Researcher: How can a nanobody grip a mostly helical surface where greasy side chains lie among charged and polar ones? The target is a bacteriocin immunity protein from Lactiplantibacillus pentosus.

Target sequence: MDADAETLEQLIETAYQELVDNQQSISYKNGLKRMIHELRNGKGTQFVMIDLYHNFRENDMVPVMLPTNNQKLYQYTWHMLLLLREKELKNRHLISQLAETPTIFDPYL

Starting nanobody: QVQLQESGGGLVQAGGSLRLSCAASGRIIKVLFMGWYRQAPGKERELVATIFSSGGTLYADSVRGRFTIARDNAKNTVYLQMNSLNPEDTAVYYCNAFIFDRDLRNADWYWGQGTQVTVSS

The two are predicted to dock like this:
């Protein structure tokens, strides 16, 4: 995995601290806190990135409408998942956990 | 602050080659990834290639095997070698970088101004 766990934790923490309770989904915010705990408990960064992807999708986050550091987290996660797919082609468990991802999505719209 | 400077675009005949470069300057602690997007008239911007701090690379399917991305870590510079160009590669190419400042525990991304690549038939 190319992601540094320290780097990922910091990006998630920065995104979490940016969120205003009454302006974003509480489920999304709680998901970020859970992923910080997952990283601190030693969960592999590739699995945490899959969790982040699901946290964006399951809470219907619209990337261009997210606060700035949450947009950065989305962009980082998306790029890292693209790289993970390239490197982990034969890992059936990881591939099956990704949503049916269409072609490359431009996160900058 | 941090700025990205692209160079190397221009006009080239189909089947030819170009090499784009993008240098990041300013106060840079860690480049998480650098790469290239392109946008043809009337089309959405698309990812072309990305190189990560680990050395890992990504390519769009349309350029795989023809384009090669490489990085000079000492210069914070990325290069895109574009071979076997065809008219469908005509676009404005934008350098992109995501740069993390570990001291500030923050990251941001940067875009170049864009450089035109035109492939004539």

Modeller: It has to cover the greasy parts without stranding polar groups. Every structure and outcome here, however plausible, is computed rather than measured. Numbering runs sequentially along each chain. Mutations are always in the nanobody, and each variant is compared with the template, the best design so far.

Researcher: Trp109 in CDR3 rests against target Gln75. Is Trp109 to His predicted to strengthen or weaken binding?

Modeller: Neither; predicted binding stays about the same. His keeps that contact and adds a hydrogen bond, perhaps offset by contacts lost with target Asp4 and Gln10. Trp stays.

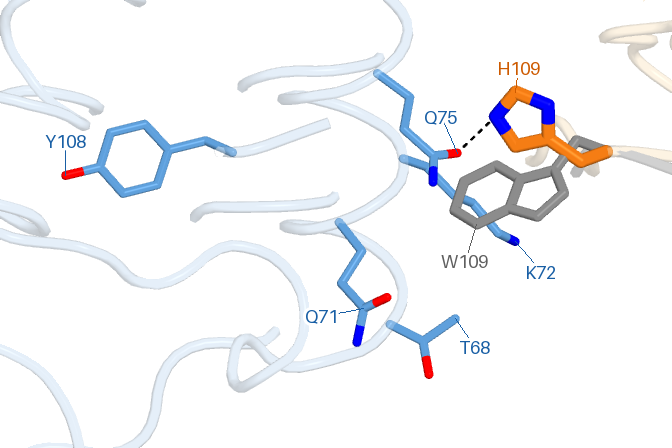
Trp109 to His near target Gln75, with the old side chain gray, the new one orange and target residues blue. Dashes in these pictures mark polar contacts in a single prediction; the text goes by what most predictions agree on, which may be fewer bonds.

Researcher: Val31 in CDR1 makes no lasting contact. Is my colleague right that Val31 to Ile would bind more poorly?

Modeller: No, predicted binding is comparable. Ile finds no steady partner either, so Val stays.

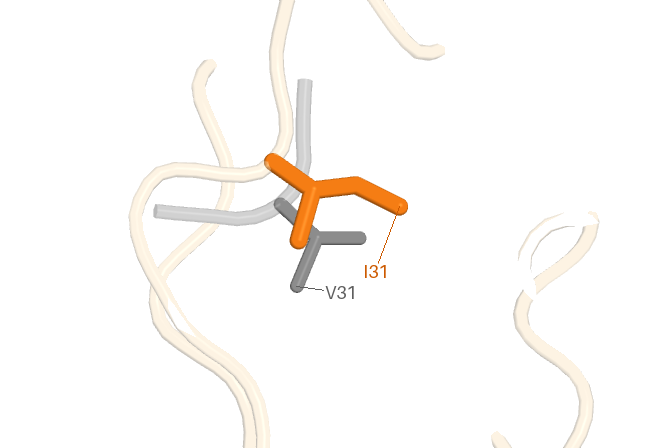
Val31 to Ile, with no target residue close enough to draw.

Researcher: CDR2's Ser54 hydrogen-bonds to target Asp2. In CDR3, Phe98 lies against target Lys72 and Tyr76, and Asp108 forms a salt bridge with that lysine. What is expected from Ser54 to Asp, Phe98 to Leu and Asp108 to Pro together?

Modeller: Greatly diminished binding is expected, with no dependable placement. Charge repulsion, a lost ring and a lost salt bridge could each contribute. None is kept.

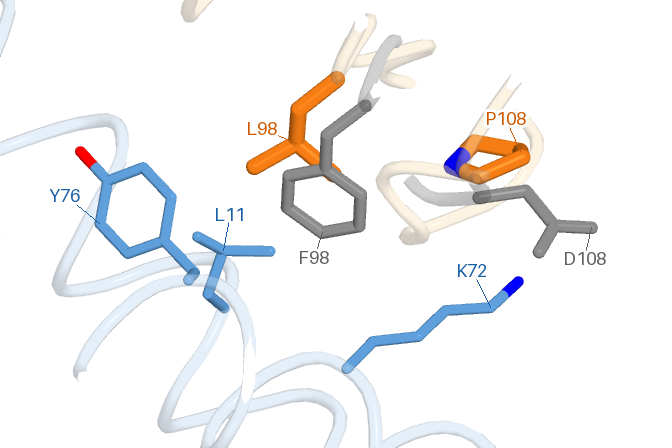
Phe98 to Leu and Asp108 to Pro, with target Leu11, Lys72 and Tyr76.

Researcher: Leu32 in CDR1 touches target Thr7 and Tyr76. Would Leu32 to Ser bind any differently?

Modeller: Yes, more weakly in the prediction, and its placement is uncertain. Ser may be too short to fill the space.

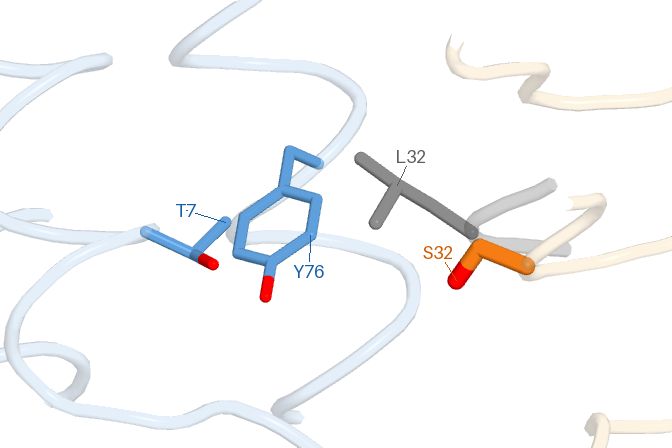
Leu32 to Ser beside target Thr7 and Tyr76.

Researcher: Thr57 in CDR2 only grazes target Leu83 and Glu86. Does Thr57 to Ile help or hurt?

Modeller: Neither, as modelled. Ile just brushes Leu83, probably too peripheral to matter, and framework Leu47 loses target Ile104. Thr stays.

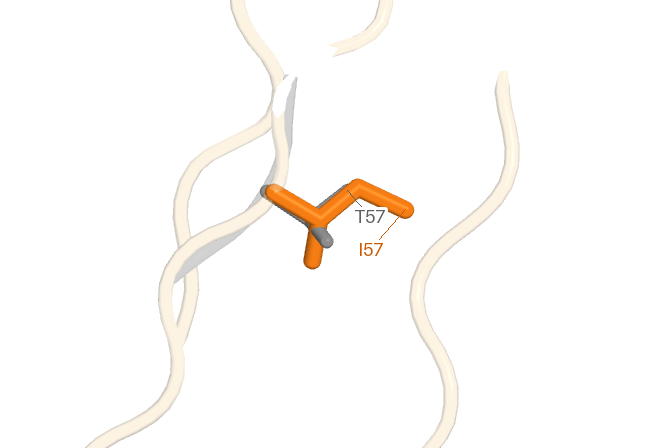
Thr57 to Ile, with no target residue within drawing range.

Researcher: CDR1's Phe33 contacts target Tyr76 and His79, CDR2's Thr50 skims that histidine, and Phe98 meets target Lys72 and Tyr76. Do Phe33 to Ser, Thr50 to Gln and Phe98 to Tyr together strengthen or weaken predicted binding?

Modeller: They are predicted to weaken it sharply, leaving no reliable arrangement. Disturbing both rings beside Tyr76 is a plausible cause, though no mutation can be singled out.

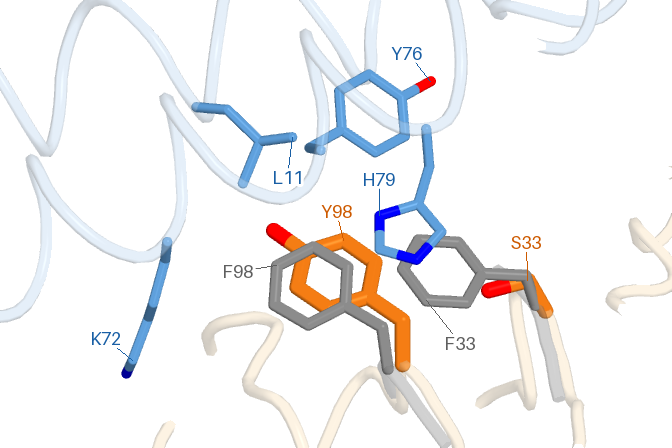
Phe98 to Tyr and Phe33 to Ser, laid onto the template's pose, with target Lys72, Tyr76 and His79.

Researcher: CDR1's Ile28 has no steady partner, CDR2's Phe52 covers target His79, Met80 and Leu83, and Trp109 meets target Gln75. My colleague expects poorer binding from Ile28 to Gly, Phe52 to Tyr and Trp109 to Phe. Do you?

Modeller: No, predicted binding is stronger, and this becomes the template. Tyr52 keeps the ring's contacts and hydrogen-bonds to His79, including its backbone. Phe109 still meets Gln75, while Gly28 makes no steady contact. The new hydroxyl may explain the gain, but it isn't isolated.

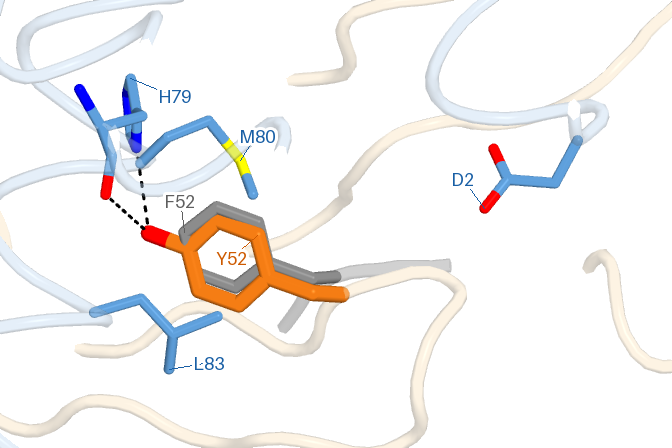
Phe52 to Tyr with target His79, Met80 and Leu83.

Researcher: Phe98 sits against target Lys72 and Tyr76. Briefly, what is the expected effect of Phe98 to Trp?

Modeller: It is expected to diminish binding greatly, with no trustworthy bound structure. The larger ring probably overfills a snug space.

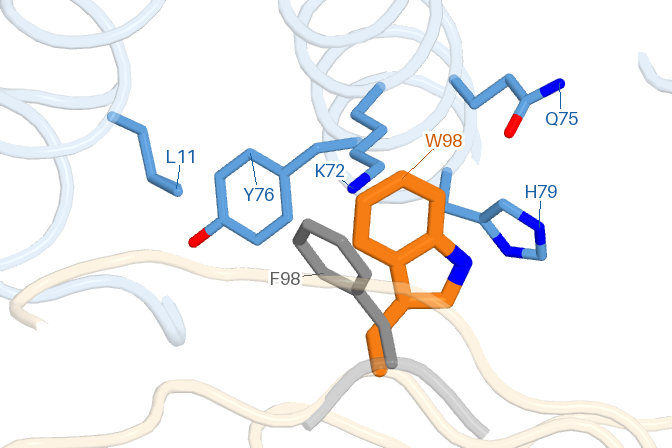
Phe98 to Trp among target Leu11, Lys72 and Tyr76.

Researcher: Phe109 leans on target Gln75. Would Phe109 to Asn change binding?

Modeller: Essentially not, by prediction. Asn hydrogen-bonds to Gln75 and touches target Tyr108, while framework Tyr37 gains target Leu109. Polar and aromatic contacts seem interchangeable here. Phe stays.

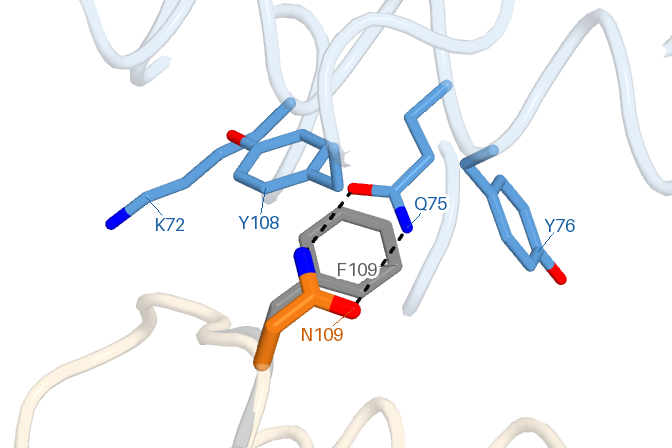
Phe109 to Asn near target Gln75 and Tyr108.

Researcher: Leu58 in CDR2 contacts target Leu82 and Glu86. Does Leu58 to Arg help or hurt?

Modeller: It hurts predicted binding badly, and no convincing complex emerges. Although Glu86 offers an opposite charge, a long, charged side chain probably suits the surface around Leu82 poorly.

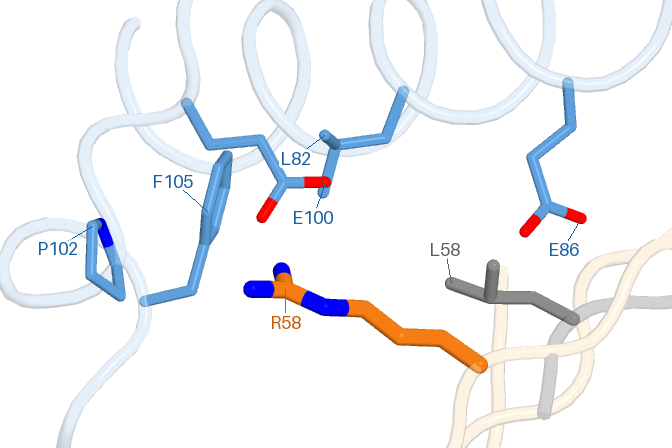
Leu58 to Arg near target Leu82 and Glu86.

Researcher: CDR1's Lys30 bonds with target Asp4 and Thr7, Phe33 touches target Tyr76 and His79, and Tyr52 engages target His79, Met80 and Leu83. Are Lys30 to Arg, Phe33 to Trp and Tyr52 to Leu together predicted to strengthen or weaken binding?

Modeller: They are predicted to weaken it greatly, with the placement unresolved. Crowding at 33 and lost hydrogen bonds at 52 are possible causes that this variant cannot separate.

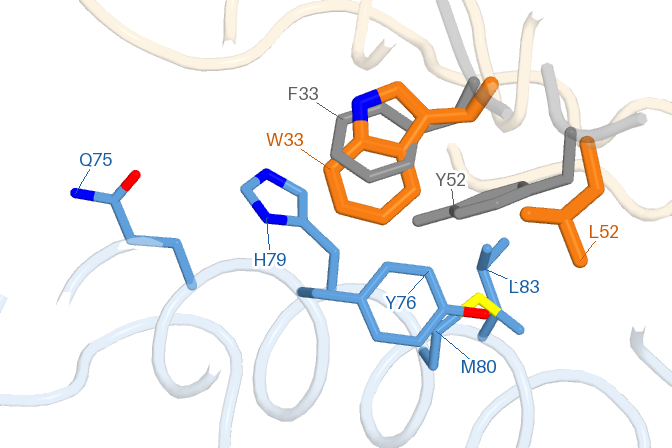
Tyr52 to Leu and Phe33 to Trp, with target Tyr76, His79, Met80 and Leu83.

Researcher: Back to Leu58, against target Leu82 and Glu86. Would Leu58 to Glu bind more poorly, as my colleague thinks?

Modeller: Yes, far more poorly in the prediction, without a credible docked position. Glu86 may repel it, but since both charges fare badly, losing hydrophobic contact is the likelier shared cause.

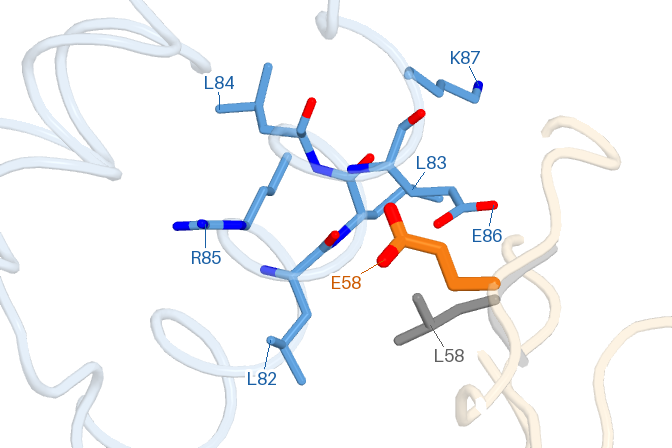
Leu58 to Glu, laid onto the template's pose, near target Leu82, Leu83 and Glu86.

Researcher: Tyr52 hydrogen-bonds to target His79 and covers it, Met80 and Leu83. What should I expect from Tyr52 to Leu alone?

Modeller: Expect diminished binding. Leu retains Met80 and Leu83 but loses His79 entirely, suggesting that the ring and its hydroxyl supply something a greasy chain cannot. Tyr stays.

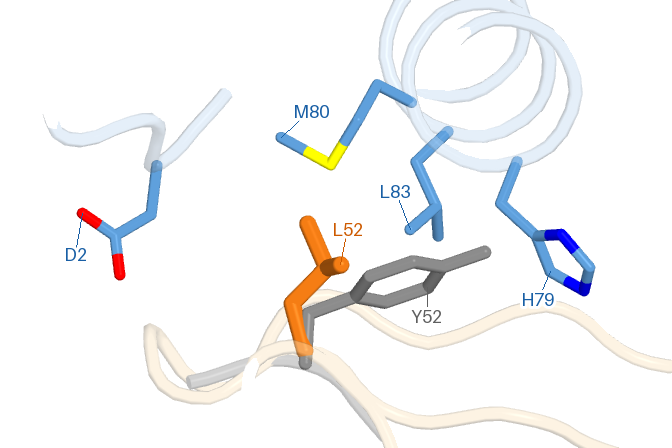
Tyr52 to Leu beside target His79, Met80 and Leu83.

Researcher: Leu32 lies against target Thr7 and Tyr76. Would Leu32 to Tyr bind differently?

Modeller: Yes, more weakly, as computed. Tyr touches and hydrogen-bonds to Thr7 but leaves Tyr76, which nanobody Phe109 picks up. The nanobody's Lys30 and Tyr52 each lose a hydrogen bond, and Phe98 loses target Lys72. The bulky ring may displace its neighbours.

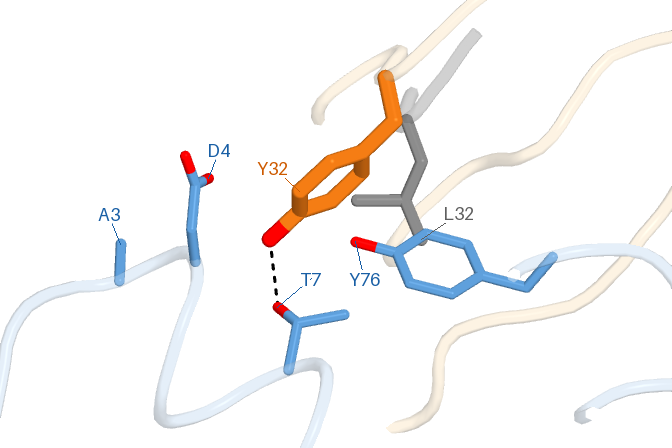
Leu32 to Tyr near target Asp4, Thr7 and Tyr76.

Researcher: From those same contacts, does Leu32 to Glu help or hurt?

Modeller: Neither, in the prediction. Glu hydrogen-bonds to Thr7 but approaches the like charge of target Asp4. Nanobody Arg105 gains a salt bridge with target Glu6, while other contacts come and go. Given Ser and Tyr, size may matter more than greasiness here. Leu stays.

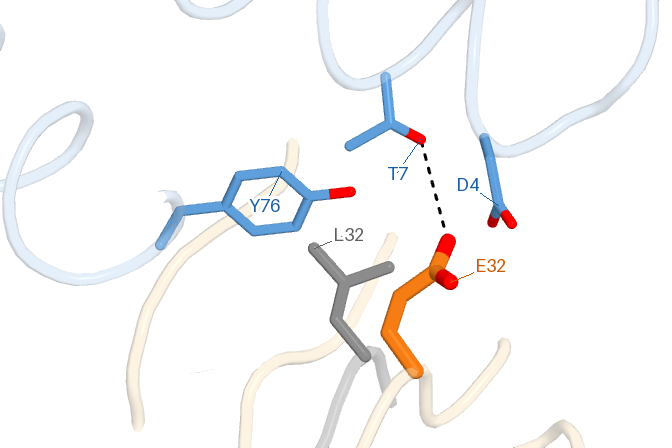
Leu32 to Glu with target Asp4, Thr7 and Tyr76.

Researcher: Ala107 in CDR3 makes a backbone hydrogen bond to target Lys72. Is Ala107 to Tyr predicted to strengthen or weaken binding?

Modeller: It is predicted to strengthen it, giving a new template. Tyr keeps that bond, spreads over target Thr7, Gln10 and Leu11, and hydrogen-bonds to Thr7. Covering this unused surface apparently outweighs Lys30 losing target Asp4 and Thr7, and Leu32 losing target Tyr76.

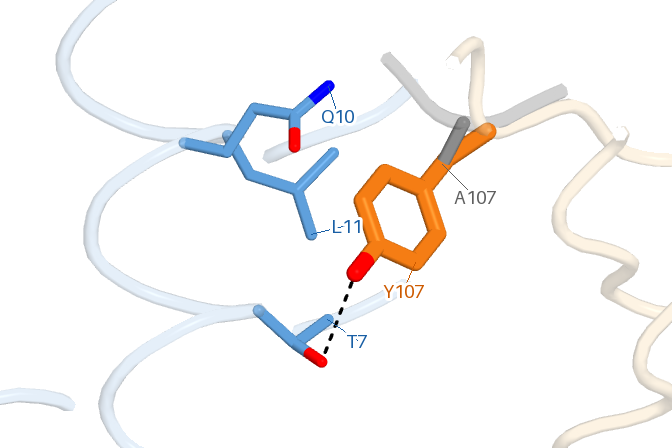
Ala107 to Tyr with target Thr7, Gln10 and Leu11.

Researcher: Leu58 now touches target Leu82, Leu83 and Glu86. My colleague thinks Leu58 to Ile would bind more poorly. Is that so?

Modeller: No, it is predicted to bind more strongly, and it is kept. Ile touches the same residues, so the contacts don't explain the gain; its different branching may fit better.

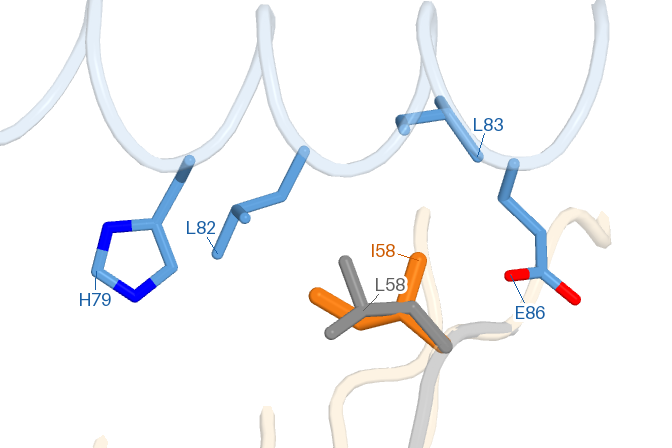
Leu58 to Ile near target Leu82, Leu83 and Glu86.

Researcher: Which design is best overall?

Modeller: That last variant, carrying Gly28, Tyr52, Ile58, Tyr107 and Phe109. Its modelled interface is confident, and its predicted binding far exceeds the starting nanobody's.

Final sequence: QVQLQESGGGLVQAGGSLRLSCAASGRGIKVLFMGWYRQAPGKERELVATIYSSGGTIYADSVRGRFTIARDNAKNTVYLQMNSLNPEDTAVYYCNAFIFDRDLRNYDFYWGQGTQVTVSS

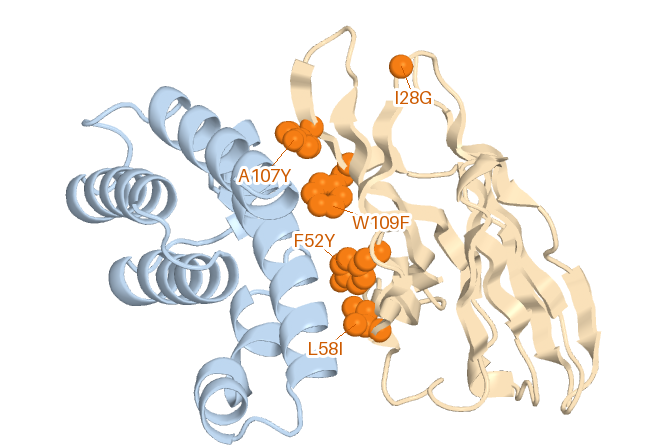
The final complex, with the target pale blue, the nanobody pale orange and side chains that differ from the start as orange spheres.

Researcher: What does this target want from a binder?

Modeller: The predictions favor rings that cover a helix while hydrogen-bonding to it: Tyr52 at target His79, Met80 and Leu83, and Tyr107 at target Thr7, Gln10 and Leu11. They favor a branched hydrophobic residue at 58, preferably Ile, against target Leu82 and Leu83, and retaining Phe33 and Phe98 around target Tyr76, though Phe33 only changes alongside other mutations. Salt bridges from Arg64 to target Glu86 and Asp108 to target Lys72 persist, their separate worth untested. Positions 31, 57 and 109 tolerate the replacements tried. The predictions argue against either charge at 58, Trp at 98, Leu at 52, and a very small or bulky side chain at 32.